The binder covers a surface made mostly of loops and short strands on its target, a tumor necrosis factor receptor superfamily member 14-like protein from Pleuronectidae, the righteye flounders. Exposed leucines and aromatic rings lie there among polar and charged side chains, and the binder, a 65-residue miniprotein, lays two helices across them.

Target sequence: MNLRSKHLEAASLLIVLVKVFRVNMWTCHPTEYQMGNECCPLCPSGTHVKTHCTEFRSTSCMPCVNDTYMNLPTGLNKCFPCTTCGSDSGLKTNTLCTAATDSVCEPLQGFYCIDRIGNHCAAAKKQCQPGQYIKHRRTPLTDALTAVTEHFLMGRLRLVDHTHNVNHKTFS

Starting binder sequence: MDQAEELLEMAGQTMRFIRQAQRQIARARRSGRRPSRETVRHLASLLRFYRGLARELAEVLERAA

Here is the predicted structure of the unmutated complex.
């Protein structure tokens, strides 16, 4: 029992160490994505995958259809829907959506941005008039807390999917 | 392959790109650099897309029940 238990424990540690030392056999080159046991070339921005690669042929790509985009090279077979800049949300379009870039929103006149990502304003709020007594919101802190909450929720979904999609041999 | 299997496979691939973007952001922060705006916007796009896939999958599964 004790000798057998020590062998099982050592074998388990050795298996873990071998899997950690495997140079990410499921990690493809940065210009590729994993499809089954294959590494396929990514489709360029503005396109999506039509057919995944096989041993005998490379990835086939198609342009994003109207009202969709792909802003980086991709292994997805569908493009993202373009963001709409709703005037009911205090936003207007700064830059129109293209196949390679999402639309960029900016606040309407009399509004200020409360959730900004680069040049894009995701949410806006009406400015207070001079001389009015109005509560002020601390937009940067609120936006940071929202981003952390979203990240935490995606981490929870990740944990539920843990056993199917785990490359947890990496310790980080 | 049925619709649920296609959605699940696409969700898995989307999650791979989410993790890749998150690692890029974390690497930049550890080195004291700001993550690129392109990567941050791409991560936001991936997260919205993943949420949409999850919603669609739930609808497909409820119709099958």
């Amino acid at each position: 029992m004790n000798l057998r238990s020590k062998h099982l424990e050592a074998a388990s540690l050795l298996i873990v160490l071998v899997k950690v030392f495997r140079v990410n056999m499921w990690t493809c080159h940065p210009t590729e994505y994993q499809m089954g046991n294959e590494c396929c070339p990514l489709c360029p921005s503005g396109t999506h995958v039509k057919t995944h690669c096989t041993e005998f042929r490379s990835t086939s790509c198609m342009p994003c259809v109207n009202d969709t985009y792909m802003n980086l090279p991709t292994g997805l077979n569908k493009c993202f829907p373009c963001t709409t800049c709703g005037s009911d949300s205090g936003l207007k379009t700064n830059t129109l959506c293209t196949a390679a870039t999402d639309s960029v929103c900016e606040p309407l006149q009399g509004f200020y941005c409360i959730d900004r990502i680069g040049n894009h304003c995701a949410a806006a709020k009406k400015q207070c008039q001079p001389g009015q007594y109005i509560k002020h919101r601390r937009t940067p802190l609120t936006d940071a807390l929202t981003a952390v909450t979203e990240h935490f929720l995606m981490g929870r979904l990740r944990l539920v999917d843990h056993t199917h999609n785990v490359n947890h041999k990496t310790f980080s | 392959m049925d619709q649920a299997e296609e959605l699940l496979e696409m969700a898995g691939q989307t999650m791979r790109f989410i993790r890749q973007a998150q690692r890029q952001i974390a690497r930049a922060r550890r080195s004291g650099r700001r993550p690129s705006r392109e990567t941050v916007r791409h991560l936001a796009s991936l997260l919205r897309f993943y949420r949409g896939l999850a919603r669609e999958l739930a609808e497909v599964l409820e119709r099958a029940a």

All structures and all gains or losses in binding described here are computed predictions, and none has been checked by measurement. Each mutant is made from the running best, initially the starting binder, and compared with it. Edited residues always belong to the binder.

Problem: What happens when His42 goes to Tyr and Ser45 to Ala, both in helix 2?

Solution: The modelled interaction gets weaker. His42 hydrogen-bonds to the target's Asn71, and Ser45 to its Tyr69. The mutant shifts and loses both bonds, while still resting against target Leu72 and Phe80. Either edit could be responsible.

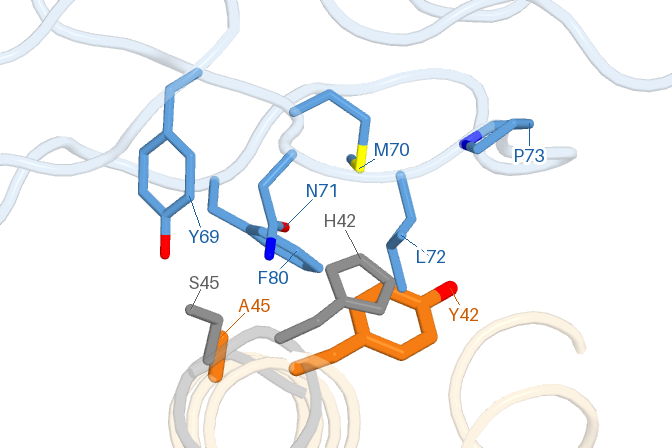
His42 to Tyr and Ser45 to Ala near target Tyr69, Asn71, Leu72 and Phe80, with old side chains gray, new ones orange and target residues blue. These views use one predicted model apiece and draw its polar contacts as dashes; some don't hold up in repeat predictions, and the text doesn't count them.

Problem: How does Leu46 to Val, in helix 2, affect the complex?

Solution: The modelled interaction becomes much weaker, and no reliable binding arrangement emerges. Leu46 lies against the target's Phe80. Valine is shorter and less suited to a helix, so it may fail to reach the ring or may unsettle the binder.

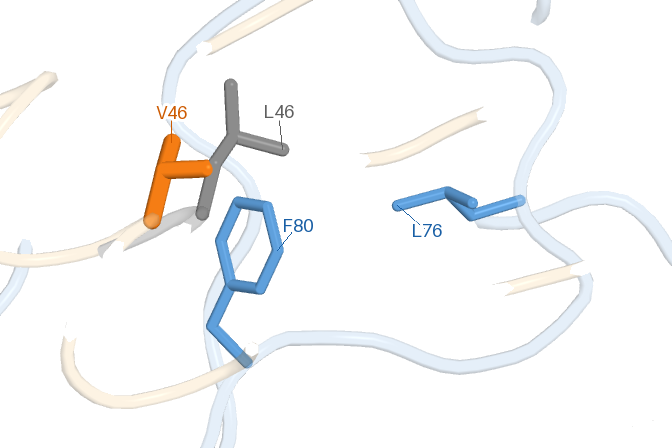
Leu46 to Val, with target Leu76 and Phe80.

Problem: What follows from Arg16 to Gln, in helix 1, together with His42 to Tyr?

Solution: This pair weakens the modelled interaction. Arg16 leans on the target's Gln34, which Gln16 only grazes, and Tyr42 again gives up target Asn71. As the binder moves, its Gln13 also loses a hydrogen bond to the Gln34 backbone.

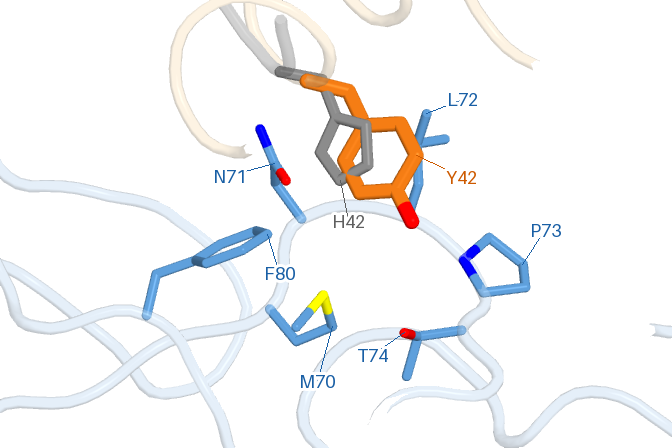
His42 to Tyr, with target Asn71, Leu72 and Phe80.

Problem: What does Ser45 to Met do on its own?

Solution: It leaves the modelled interaction far weaker, with the binder's placement uncertain. Ser45 sits against the target's Phe80 and bonds to its Tyr69. A long methionine probably needs more room than this spot offers.

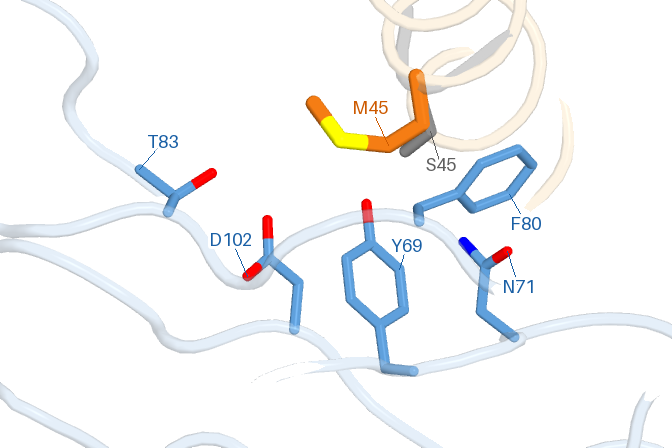
Ser45 to Met, laid onto the earlier design's pose, with target Tyr69, Phe80 and Asp102.

Problem: How does a mutant with His42 to Phe and Ser45 to Gln fare?

Solution: The modelled interaction is much weaker, again without a dependable pose. Phenylalanine cannot make the histidine's hydrogen bond to target Asn71, and glutamine adds bulk beside target Phe80. Crowding at position 45 would fit the methionine result, though the two edits cannot be separated here.

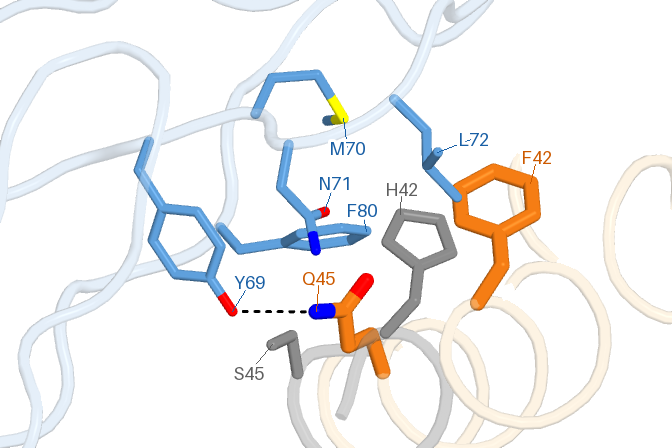
His42 to Phe and Ser45 to Gln, with target Tyr69, Asn71, Leu72 and Phe80.

Problem: What comes of Met10 to Glu, in helix 1, with Phe49 to Tyr, in helix 2?

Solution: The modelled interaction gets stronger, and this mutant becomes the running best. Met10 touches only the target's Lys78, whereas Glu10 contacts Leu76 and hydrogen-bonds to both the backbone and side chain of Asn77. Tyr49 keeps the ring's contacts with target Lys78 and Phe80 and adds Leu76.

In the shifted pose, binder Glu9 reaches target Met35, and the salt bridge to target Asp102 passes from binder Arg48 to Arg41. A firmer hold on the target loop around Asn77 is a plausible explanation, but neither edit can take sole credit.

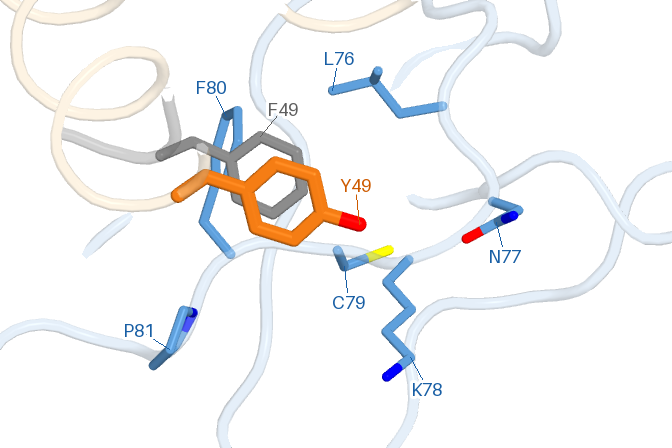
Phe49 to Tyr, with target Leu76, Lys78 and Phe80.

Problem: What is the effect of Ile18 to Leu and Gln22 to Ile, both in helix 1?

Solution: A weaker modelled interaction results. Position 18 has no lasting contact with the target before or after, and position 22 loses only a faint touch on target Leu153. The pose moves, but the contacts do not explain the decline.

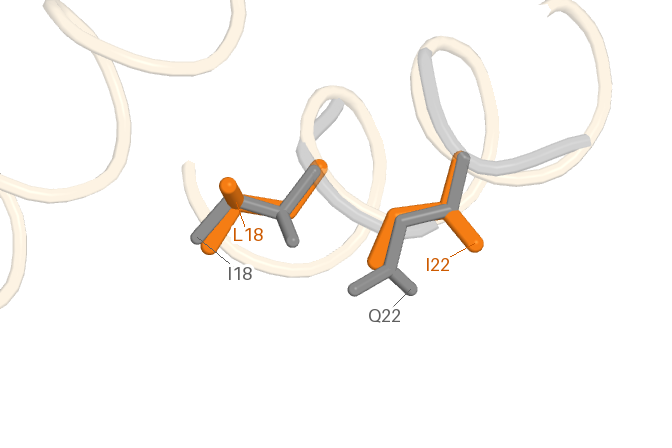
Gln22 to Ile and Ile18 to Leu, with the old binder laid onto the new pose and no target residue near enough to draw.

Problem: What happens when the charge is reversed by Arg37 to Asp, in helix 2?

Solution: The modelled interaction strengthens, so Asp37 joins Glu10 and Tyr49 in the running best. Arg37 only brushes the target's Gly118, while Asp37 settles against it as the pose adjusts. A short side chain may allow a closer approach to this loop. Aspartate also tends to stabilize the beginning of a helix, which could contribute.

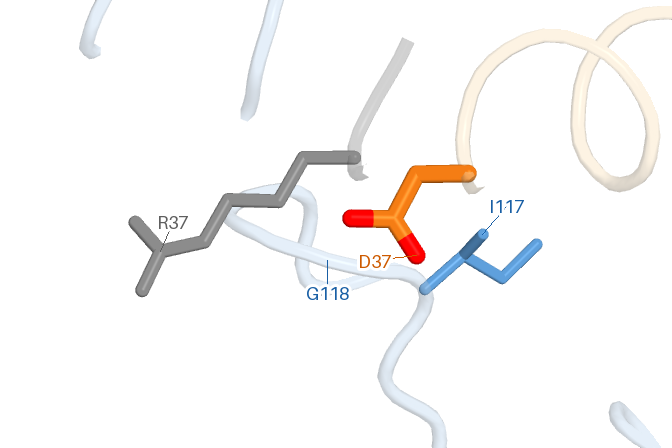
Arg37 to Asp, with target Ile117 and Gly118.

Problem: How does Arg16 to Gln behave as a single edit?

Solution: The modelled interaction gets much weaker. Arg16 hardly reaches the target's Gln34 in the running best, and Gln16 gains a hydrogen bond to its backbone. However, the binder shifts, parting its Glu10 from target Leu76 and its Phe17 from target Thr74. The new bond apparently does not make up for the poorer fit elsewhere.

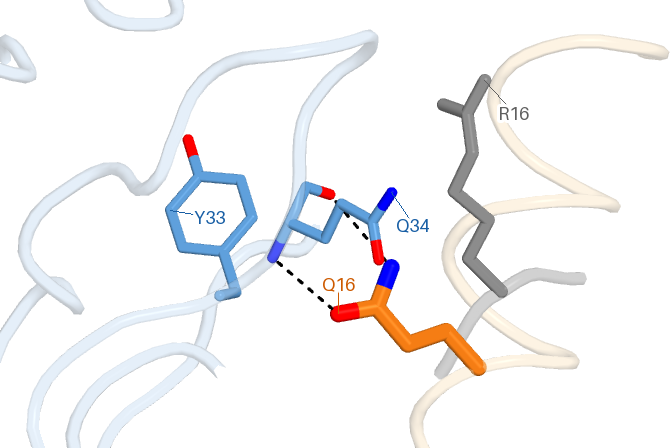
Arg16 to Gln, with target Tyr33 and Gln34.

Problem: What do His42 to Ile and Ser45 to Ala do together?

Solution: They make the modelled interaction stronger, and both are carried into the running best. The hydrogen bonds to target Asn71 and Tyr69 disappear, so neither is indispensable. Ile42 nestles against Asn71 and Leu72 but leaves Phe80, which Ala45 still touches. Binder Phe17 now reaches target Leu72, while binder Glu38 loses it.

Compact nonpolar side chains may seat the helices better here. The earlier Ala45 mutant differs at position 42 and elsewhere, so the comparison does not isolate isoleucine.

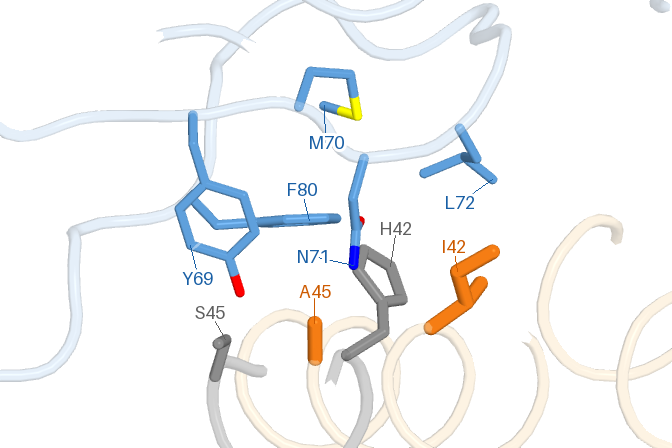
His42 to Ile and Ser45 to Ala, with target Tyr69, Asn71, Leu72 and Phe80.

Problem: Where do Arg16 to Gln and Ile42 to Tyr lead?

Solution: They lead to a far weaker modelled interaction. Arg16 now rests on the target's Met25, and Gln16 trades this for Gln34 and its backbone. Tyr42 exchanges target Asn71 for Phe80. Binder Phe17 gains target Tyr33 but loses Leu72, and binder Glu10 loses target Leu76 and its bond to the Asn77 backbone. The pattern resembles that of Gln16 alone, although tyrosine may add to it.

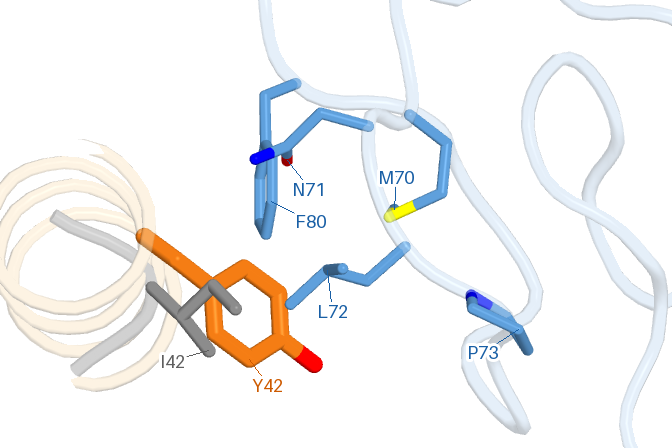
Ile42 to Tyr, with target Asn71, Leu72 and Phe80.

Problem: What does Gly52 to Glu, in helix 2, change?

Solution: The modelled interaction stays about the same, and the running best keeps glycine. The pose shifts, but neither residue makes a persistent contact with the target.

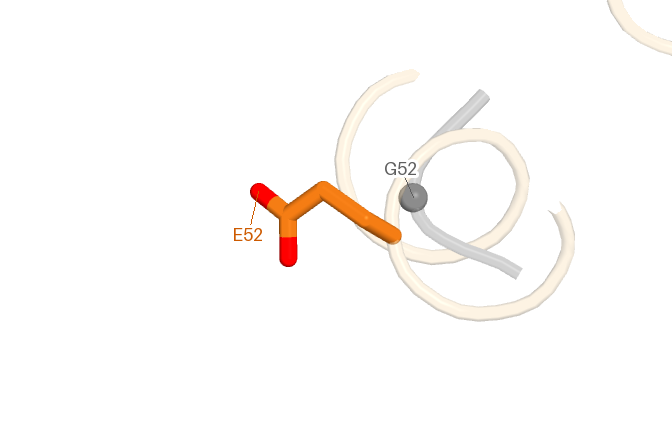
Gly52 to Glu, with no target residue near enough to draw.

Problem: How does the complex respond to Glu10 to Arg?

Solution: The modelled interaction weakens sharply. Arg10 still touches the target's Asn77, but both hydrogen bonds and the Leu76 contact vanish. Target Lys78 also loses its contact with binder Tyr49 and its salt bridge with binder Glu56. Arginine cannot accept hydrogen bonds as glutamate does, and its positive charge is probably unwelcome near the lysine.

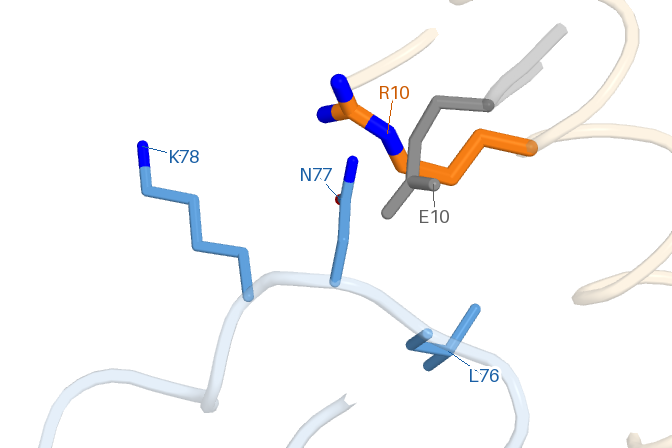
Glu10 to Arg, with target Leu76, Asn77 and Lys78.

Problem: What results from Ala11 to Leu, in helix 1?

Solution: The modelled interaction is essentially unchanged, and the edit is not kept. Ala11 just skims the target's Leu14, and leucine, despite its larger nonpolar surface, finds no stable contact.

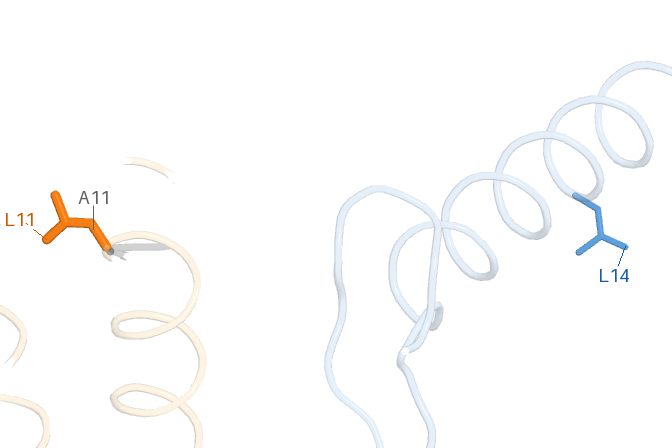
Ala11 to Leu, with target Leu14.

Problem: What happens with Glu9 to Gln and Gln24 to Glu, both in helix 1?

Solution: The modelled interaction holds roughly level, so the running best stands. Gln9 lies on the target's Met35 as Glu9 does, suggesting that this contact needs no charge. Position 24 stays clear of the target.

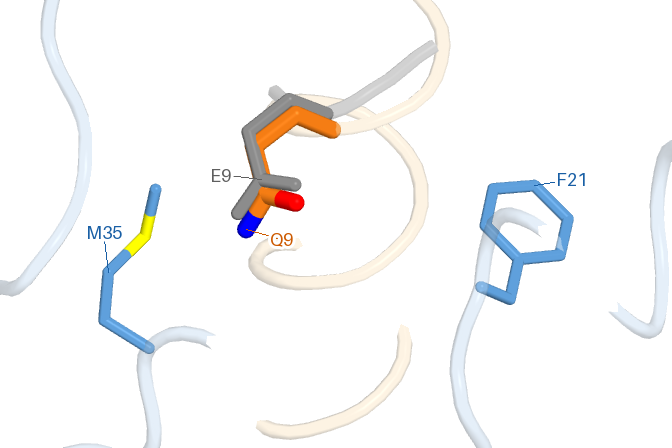
Glu9 to Gln, with target Phe21 and Met35.

Problem: How do Gln13 to Leu, in helix 1, and Ile42 to Tyr work out?

Solution: There is little change in the modelled interaction, and neither edit is adopted. Leu13 gives up the hydrogen bond to the target's Gln34 backbone, keeps Tyr33 and adds Met35. Tyr42 again swaps target Asn71 for Phe80, while binder Phe17 loses target Leu72 and Thr74. The new nonpolar contacts may offset these losses.

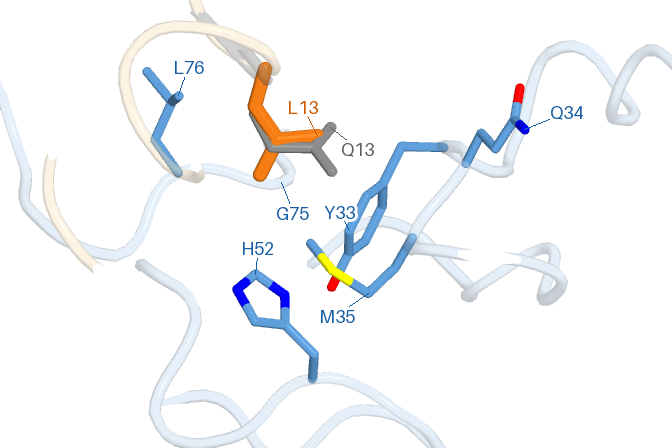
Gln13 to Leu, with the old binder laid onto the new pose, beside target Tyr33, Gln34 and Met35.

Problem: What is the consequence of Arg41 to Gln, in helix 2?

Solution: The modelled interaction remains about as strong, and the running best retains arginine. Arg41 forms a salt bridge with the target's Asp102, bonds to the Ser103 backbone and touches Ile117 and His120. Gln41 keeps only Ile117, and the bridge from binder Glu56 to target Lys78 also goes. The contacts do not explain the small effect, though salt bridges exposed to water often contribute little.

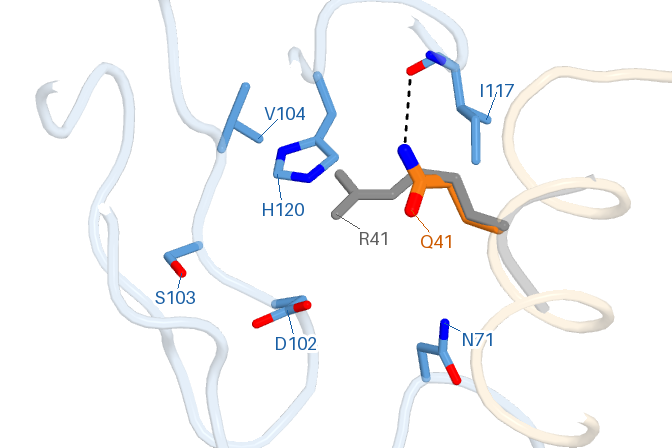
Arg41 to Gln, with target Asp102, Ser103, Ile117 and His120.

The best design overall carries Met10 to Glu, Arg37 to Asp, His42 to Ile, Ser45 to Ala and Phe49 to Tyr. Its modelled interaction is far stronger than that of the starting binder, and its interface is predicted with confidence.

Final binder sequence: MDQAEELLEEAGQTMRFIRQAQRQIARARRSGRRPSDETVRILAALLRYYRGLARELAEVLERAA

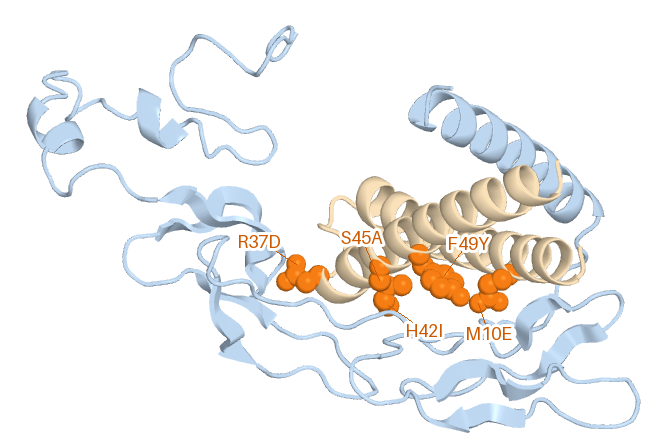
The whole final complex, with the target pale blue, the binder pale orange and side chains that differ from the start as orange spheres.

The predictions favor a binder that holds the target's loop from Asn71 to Phe80 with both helices. On helix 1, they favor glutamate at position 10 to hydrogen-bond with target Asn77, and arginine at 16. Binder Phe17, never edited, spreads its ring across target Leu42, Leu72 and Thr74 to Leu76. On helix 2, they favor leucine at 46 and an aromatic ring at 49 against target Phe80, the compact pair of isoleucine at 42 and alanine at 45, and a short aspartate at 37 beside target Gly118.

The predictions argue against arginine at 10, glutamine at 16, valine at 46, long side chains at 45, and the pairing of Leu18 with Ile22. No mutant with tyrosine or phenylalanine at 42 improves on the running best. Positions 9, 11, 24, 41 and 52 appear to tolerate the replacements tried, as does 13 in the one combination tested.